# Nanobody variants against an acidic helical face of a Desulfovibrionaceae protein

Binding a charged surface poses a chemical problem: polar groups give up water when they are covered, and the binder has to repay that cost. The site considered here combines a helical face rich in carboxylates, a few hydrophobic side chains and the exposed backbone of a nearby strand. It belongs to a Desulfovibrionaceae protein listed only as NA, and the sequence shown may be a single domain of that protein.

Target sequence: MEISGQLEIGYQDDQGCFHKTFTMRLATLEDIEKAIEAAGIGASTARIRRYEWARTLTQLGSFKDEAITPEMLATLASTEFGILEDAQETLRGKLKAVSNASKNTEC

The binder is a nanobody (VHH) with this starting sequence: QLQLVESGGGLVQPGGSLRLSCEASGFPFSSYAMYWYRQAPGKQRELVAFIAADGTTGYADSVKGRFTISRDNAKNTVYLQMNSLRPEDTAIYYCAKKIFDYGGNTEYWGKGTPVTVSS

A model of the two together, with the target as the first chain:
Amino acid sequence: MEISGQLEIGYQDDQGCFHKTFTMRLATLEDIEKAIEAAGIGASTARIRRYEWARTLTQLGSFKDEAITPEMLATLASTEFGILEDAQETLRGKLKAVSNASKNTEC
Amino acid sequence: QLQLVESGGGLVQPGGSLRLSCEASGFPFSSYAMYWYRQAPGKQRELVAFIAADGTTGYADSVKGRFTISRDNAKNTVYLQMNSLRPEDTAIYYCAKKIFDYGGNTEYWGKGTPVTVSS
């Protein structure tokens, strides 16, 4: 399950175009583990979140999956942090609701 | 400056309807999820409904089929249409936005709008 959103300023590519739309999936425990490992020993929470989002963003403008890197996200305006956190939190809430509905229809 | 201003609450009989509004300012409204919570006297605050930036909605089980959340990004406004109201829907209803920064996560609440459902 994914959620879509829009950055305020966006990612500016090499041609000067701004990419504002994004799609995000929920992180798995493996995504979190890999993000922490990649961020390095003593990494700040902000750095770890950026590495996590590089794994969970499935689309940023015209970029897809592995083309979305922690280095790209490092260039985003600081105000985009709240937008990405909001998307992730909303997605978590949506998936909890789906899980509860399936539980009610099984057993 | 972040501002959330709720309106539309009041006194209504069981089975009636109300439409709540929340006008927002001070942030890029179309990029954020918006939340309606309610709190009855002596009870914990509970989530009623949310609407994501992409229009995805969610509802508490207690209001599904009766309440509808919507948003108008051109007016920076989120709505809660409440139909088939029951006495247990009596509460102060709050519009909210989650605040995320590097130091932690909190919520910003409007002042609330009271809804009373009684005969």

All structures and changes in binding described here are computed, and none has been checked by measurement.

In the starting model, the binder's CDR1 loop meets target Gln6 and Glu8 and the helix between Gly82 and Thr90. CDR2 reaches target Ser4, Thr90 and Lys94, while CDR3 covers target Ala46 and the helix between Phe81 and Glu89. Each step applies one or two swaps to the reference, the best design up to that point, which is initially the starting nanobody.

## Step 1: Y32S and T57E

For the binder carrying Y32S and T57E, predicted association with the target is strongly disfavored relative to the reference. Binder Tyr32, in CDR1, lies against target Gly82, Ile83 and Asp86 and hydrogen-bonds to the Ile83 backbone, whereas binder Thr57, in CDR2, has no stable contact. The variant cannot be placed reliably on the target. Loss of the tyrosine is a plausible cause, but this step does not separate the swaps, and both are dropped.

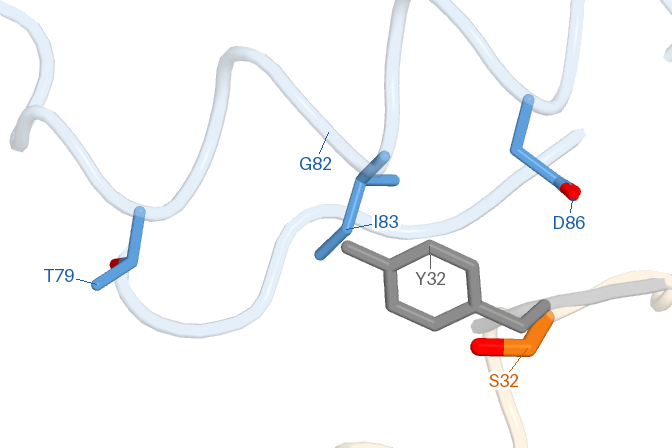
Y32S overlaid on the reference pose near target Thr79, Gly82, Ile83 and Asp86, with the old side chain gray, the new one orange and target residues blue. Each close-up shows one of several predicted models, with close polar atoms joined by dashes; the description keeps to bonds found in a majority of the models.

## Step 2: Y35A

As far as binding the target goes, Y35A is predicted to be detrimental. Binder Tyr35, in CDR1, only grazes target Glu89 and Thr90, yet the alanine variant has no well-defined binding mode and is set aside. The contacts do not explain this, although the ring may support neighboring binder side chains.

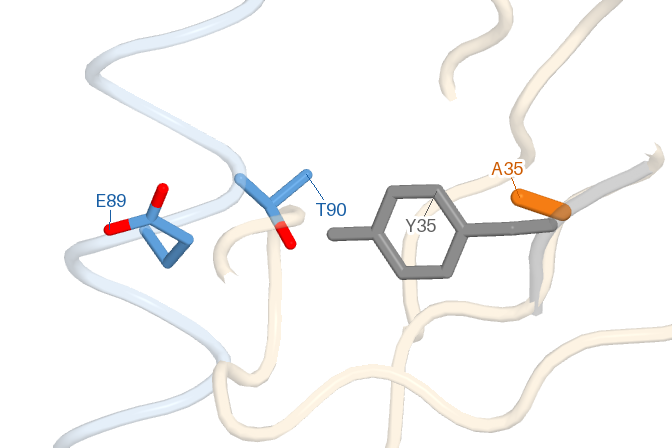
Y35A overlaid on the reference pose, with target Glu89 and Thr90.

## Step 3: A33H

A33H is expected to render the binder far less potent than the reference at binding the target. Binder Ala33, in CDR1, hydrogen-bonds through its backbone to target Asp86 and rests against target Thr90. Histidine gives no dependable model and is not kept. With the main chain so close to the helix, an imidazole ring probably lacks room.

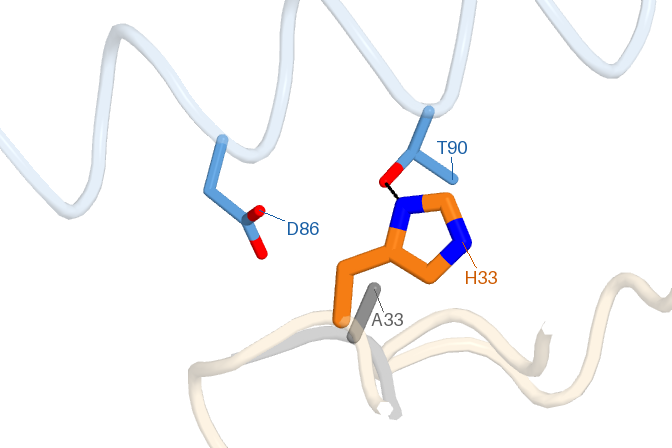
A33H beside target Asp86 and Thr90.

## Step 4: F100N and D101V

With F100N and D101V in CDR3, computed association is disfavored relative to the reference. Binder Phe100 spreads over target Gly82, Glu85, Asp86 and Glu89, while binder Asp101 just brushes target Phe81. The variant's placement is uncertain, and neither swap is retained. Asparagine would cover less of the helix than a phenyl ring does, though the valine may also contribute.

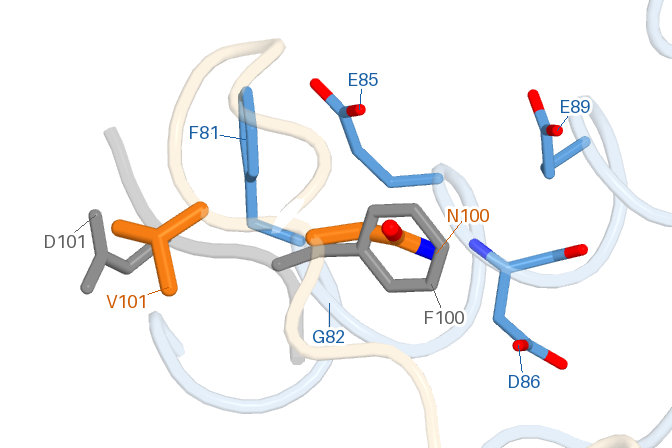
F100N and D101V with target Phe81, Gly82, Glu85, Asp86 and Glu89.

## Step 5: Y32R

In terms of predicted binding, Y32R is highly detrimental. Arginine could in principle pair with target Asp86, but no reliable complex emerges, and the reference stands. A flexible, charged chain appears to be a poor substitute for a flat ring over target Gly82 and Ile83.

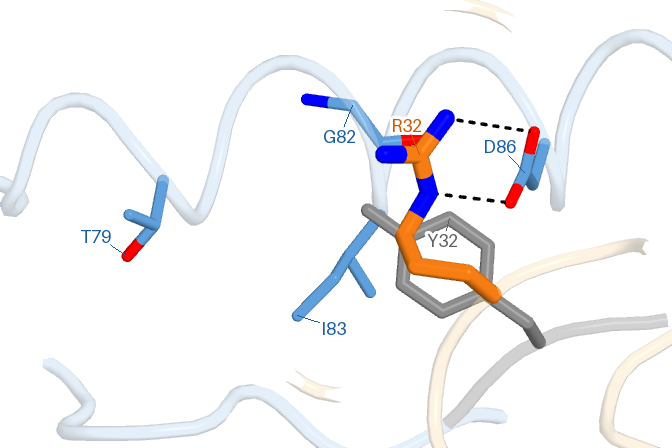
Y32R among target Thr79, Gly82, Ile83 and Asp86.

## Step 6: Y32A

By prediction, Y32A may leave the binder far less potent than the reference. Alanine removes the phenol that covers target Gly82, Ile83 and Asp86, and the variant, which finds no clear orientation, is discarded. Because alanine adds neither bulk nor charge, the result suggests that losing the tyrosine is costly in itself.

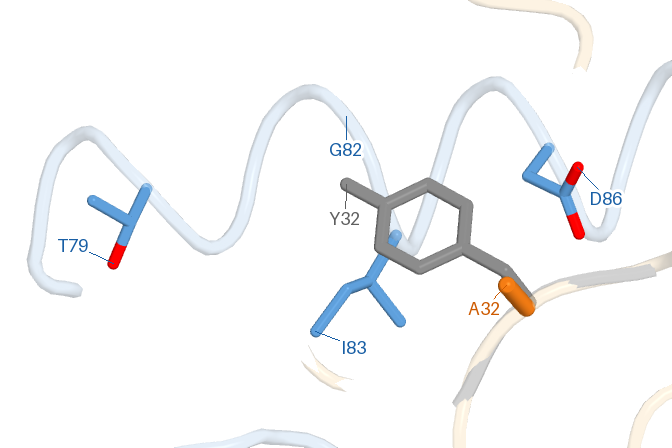
Y32A superposed on the reference pose, with target Thr79, Gly82, Ile83 and Asp86.

## Step 7: Y32S

For the binder carrying Y32S alone, modelled association is strongly disfavored relative to the reference. Serine keeps a hydroxyl but is presumably too short to reproduce the tyrosine's contacts around target Ile83. No trustworthy pose results, and the swap is dropped. Y32S thus suffices for a large predicted loss like that of step 1, while the effect of T57E remains unknown.

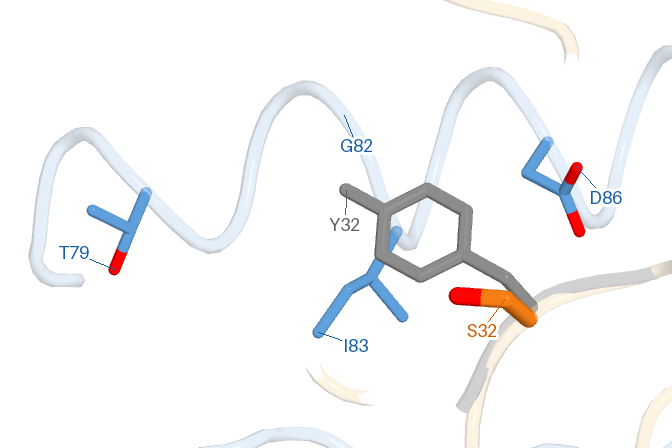
Y32S superposed on the reference pose, with target Thr79, Gly82, Ile83 and Asp86.

## Step 8: P28I

As far as computed binding goes, P28I is severely detrimental. Binder Pro28, in CDR1, sits against target Glu8, and the isoleucine variant cannot be positioned with confidence. That contact hardly explains so large an effect. Proline restricts the backbone and may help hold the loop in shape. It stays in the reference.

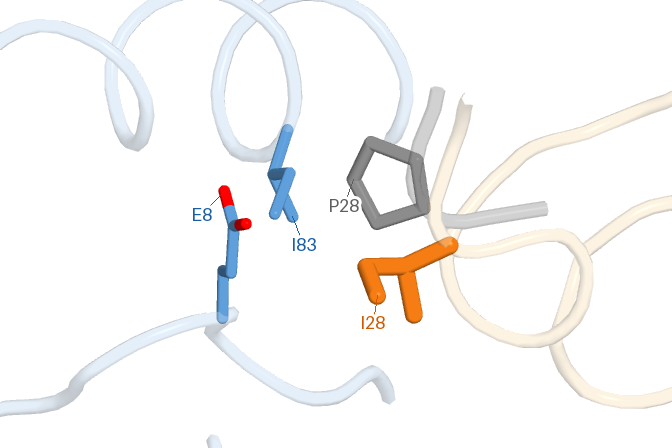
P28I near target Glu8 and Ile83.

## Step 9: Y32R and F50Y

Together, Y32R and F50Y are predicted to make the binder far less potent than the reference. Binder Phe50, in CDR2, leans on target Thr90 and Lys94, and it gains a hydroxyl while binder position 32 loses its ring. The pair yields no reliable complex and is rejected. Y32R already carries a large predicted penalty alone, so little can be inferred about F50Y.

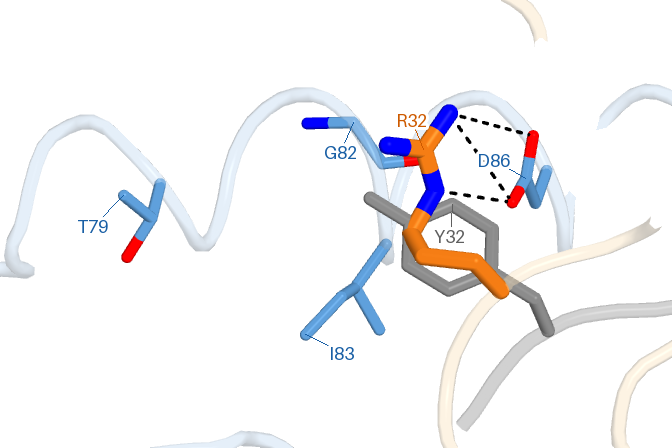
Y32R with target Thr79, Gly82, Ile83 and Asp86.

## Step 10: D54Y

For the D54Y binder, predicted association is heavily disfavored relative to the reference. Binder Asp54, in CDR2, touches Ser4 on the target strand and hydrogen-bonds to its backbone. Tyrosine likely forfeits that bond and may crowd the strand, although the model is too uncertain to show either. The aspartate is kept.

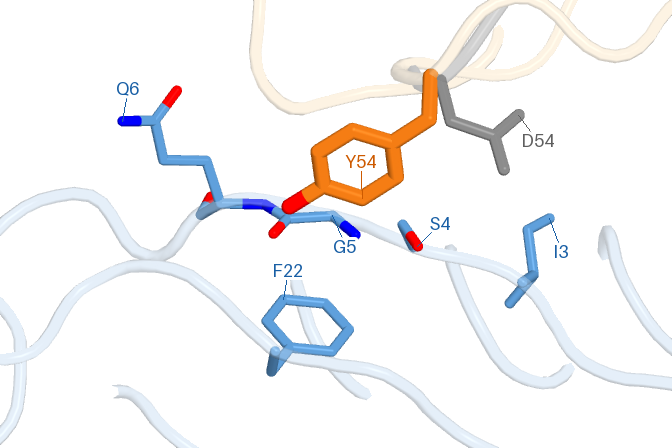
D54Y overlaid on the reference pose, with target Ile3, Ser4, Gly5, Gln6 and Phe22.

## Step 11: Y32H

For target binding, Y32H is computed to be strongly detrimental. Histidine offers target Gly82, Ile83 and Asp86 a smaller, more polar ring than tyrosine, and no convincing pose is found. Aromatic character alone seems insufficient, so the size of the phenol or its hydroxyl may matter. The reference is unchanged.

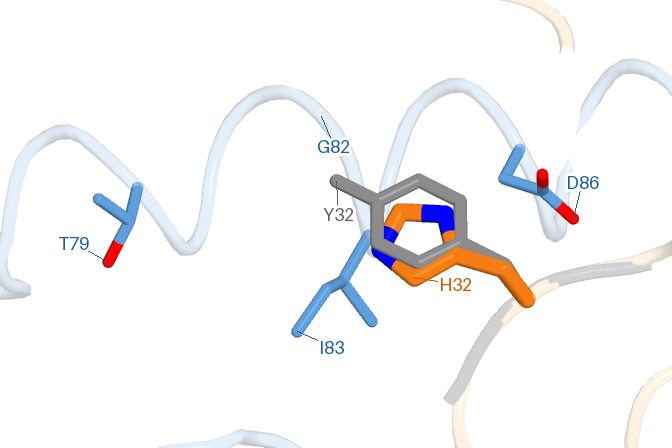
Y32H beside target Thr79, Gly82, Ile83 and Asp86.

## Step 12: F50Y and F100G

F50Y with F100G is expected to render the binder much less potent than the reference. Glycine strips away the ring lying on target Gly82, Glu85, Asp86 and Glu89 and may loosen CDR3, while F50Y alters the ring next to target Thr90 and Lys94. The variant has no settled placement and is not carried forward. F100G is the more drastic change chemically, but its share is not isolated.

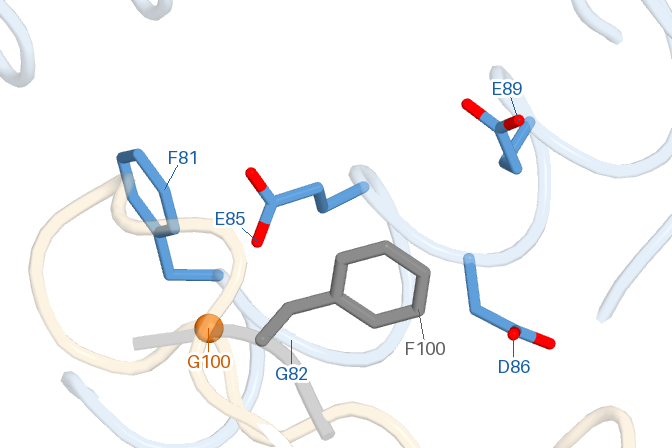
F100G with target Phe81, Gly82, Glu85, Asp86 and Glu89.

## Step 13: K98F

With K98F, modelled association is strongly disfavored relative to the reference. Binder Lys98, in CDR3, lies against target Glu89 and forms a salt bridge with it. Phenylalanine cannot pair with the carboxylate and may be too wide for the position. Its contacts cannot be assigned reliably, and the lysine remains.

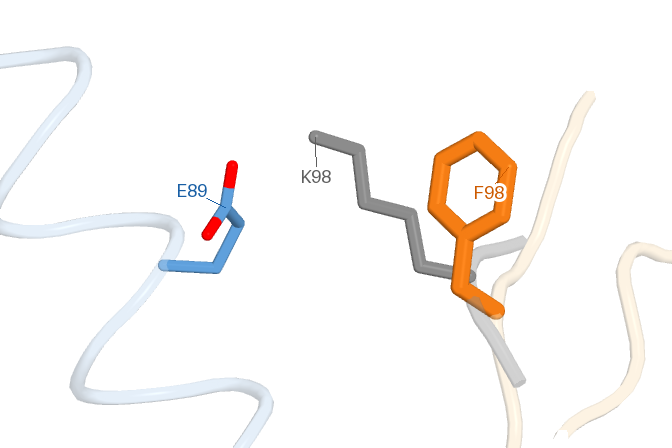
K98F overlaid on the reference pose beside target Glu89.

## Step 14: A33S

As far as binding the target goes, A33S is predicted to be beneficial. Binder Ser33 keeps the alanine's backbone hydrogen bond to target Asp86, and in place of simple packing on target Thr90 it adds hydrogen bonds to both residues. A hydroxyl appears small enough to fit where histidine does not, while satisfying nearby polar groups.

Some packing is lost elsewhere: binder Ala52 with target Thr90, binder Lys98 with target Glu89, and binder Phe100 with target Gly82. The new bonds seem to outweigh this, and the A33S variant becomes the reference.

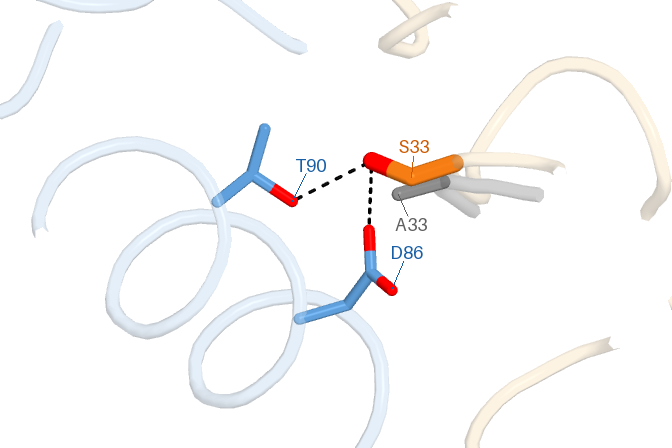
A33S beside target Asp86 and Thr90.

## Step 15: Y32T and Y102N

In the prediction, Y32T and Y102N leave the binder far less potent than the reference. The pair removes both the CDR1 ring over target Gly82, Ile83 and Asp86 and the CDR3 ring against target Ala46 and Phe81. No dependable complex is obtained, and both swaps are dropped. The result agrees with the other swaps at binder position 32, so the separate cost of Y102N is unresolved.

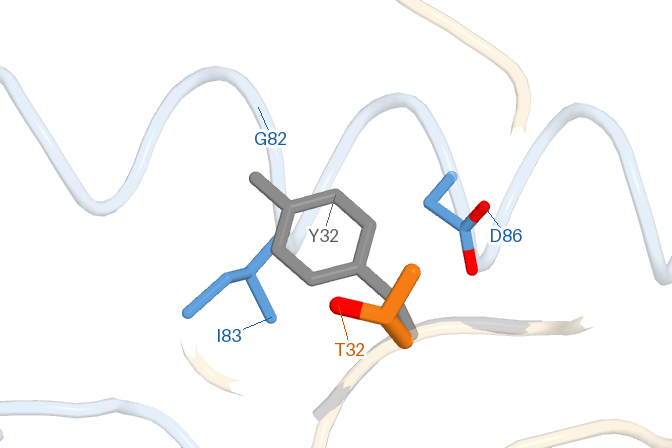
Y32T superposed on the reference pose, with target Gly82, Ile83 and Asp86.

## Step 16: F100Y

For the binder carrying F100Y, predicted association is favored over the reference. Binder Tyr100 preserves the phenylalanine's packing against target Glu85, Asp86 and Glu89, extends it to Phe81 and Gly82, and adds a hydrogen bond to Asp86. The likely advantage is that the ring still covers the helix while its hydroxyl gives the carboxylate another partner. F100Y joins A33S in the reference.

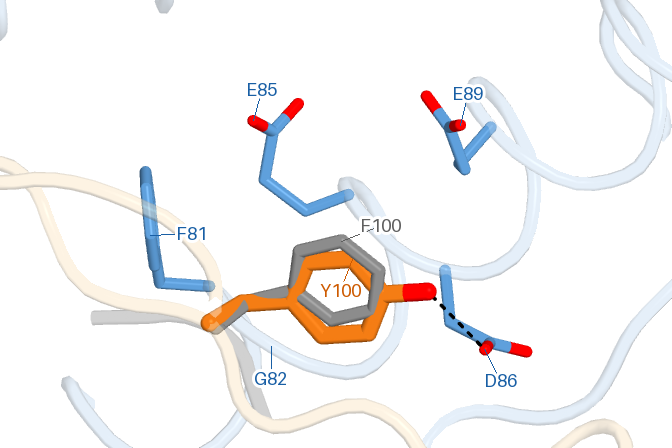
F100Y with target Phe81, Gly82, Glu85, Asp86 and Glu89.

## Step 17: A52T

In terms of computed binding, A52T is highly detrimental. Binder Ala52, in CDR2, makes only glancing contact with target Ile3 and Thr90, so lost contacts do not account for the result. A branched side chain may crowd the gap or distort the loop, but the variant has no reliable pose in which to check this. The alanine stays.

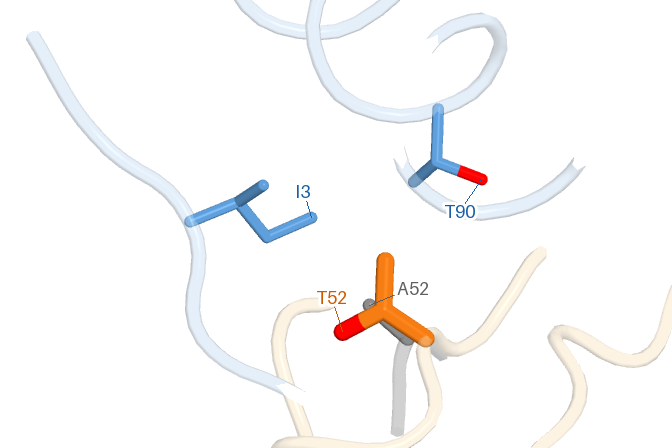
A52T near target Ile3 and Thr90.

## Step 18: T56S and D101S

T56S and D101S are predicted to render the binder more potent than the reference. In CDR2, binder Thr56 rests against target Lys94, whereas Ser56 hydrogen-bonds to it, and binder Phe50 regains its packing on the same lysine. Binder Ser101, like the aspartate before it, only skims target Phe81, though removing a negative charge near an acidic surface could help. Neither swap is tested alone, and both are carried forward.

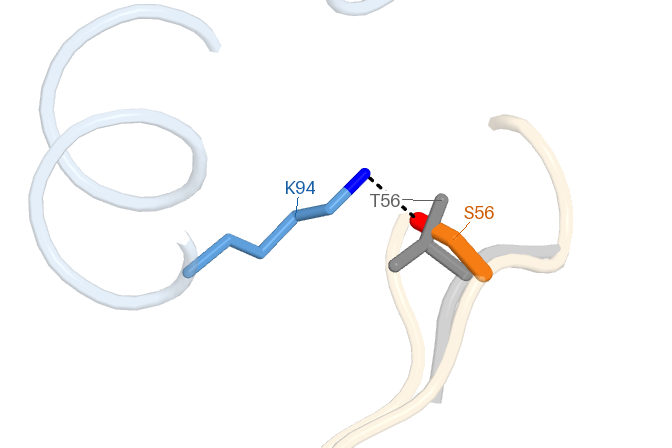
T56S beside target Lys94.

## The design carrying A33S, T56S, F100Y and D101S

The best design of the series combines these four swaps. Its interface is modelled with confidence, and its predicted binding is far better than that of the starting nanobody.

Final sequence: QLQLVESGGGLVQPGGSLRLSCEASGFPFSSYSMYWYRQAPGKQRELVAFIAADGSTGYADSVKGRFTISRDNAKNTVYLQMNSLRPEDTAIYYCAKKIYSYGGNTEYWGKGTPVTVSS

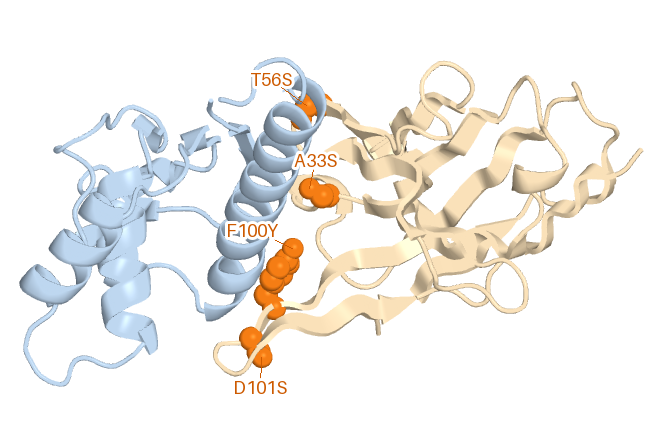
The whole final complex, with the target pale blue, the binder pale orange and the side chains that differ from the start as orange spheres.

## What this target wants from a binder

The predictions favor aromatic rings laid over the target helix, with hydroxyl groups serving its polar side chains. Binder position 32 prefers tyrosine over target Gly82 and Ile83, and serine, alanine, arginine and histidine each bring a large predicted loss. Target Asp86 takes hydrogen bonds from a serine at binder position 33, which also reaches target Thr90, and from a tyrosine at binder position 100.

Around this center, the models favor binder Pro28 against target Glu8 and the short, polar binder Asp54 at the backbone of target Ser4. The best design also places binder Phe50 on target Thr90 and Lys94, binder Ser56 at that lysine, and binder Tyr102 on target Ala46 and Phe81. The evidence for these three, and for binder Ser101, comes only from paired swaps.

The predictions argue against bulky side chains at binder positions 33 and 54, branching at 52, and removal of the ring at 35, despite its slight contact. They also favor lysine over phenylalanine at binder position 98, although its initial salt bridge is not among the final model's contacts. Overall, they favor keeping the aromatic cover intact and making small changes that give the target's polar groups hydrogen-bond partners.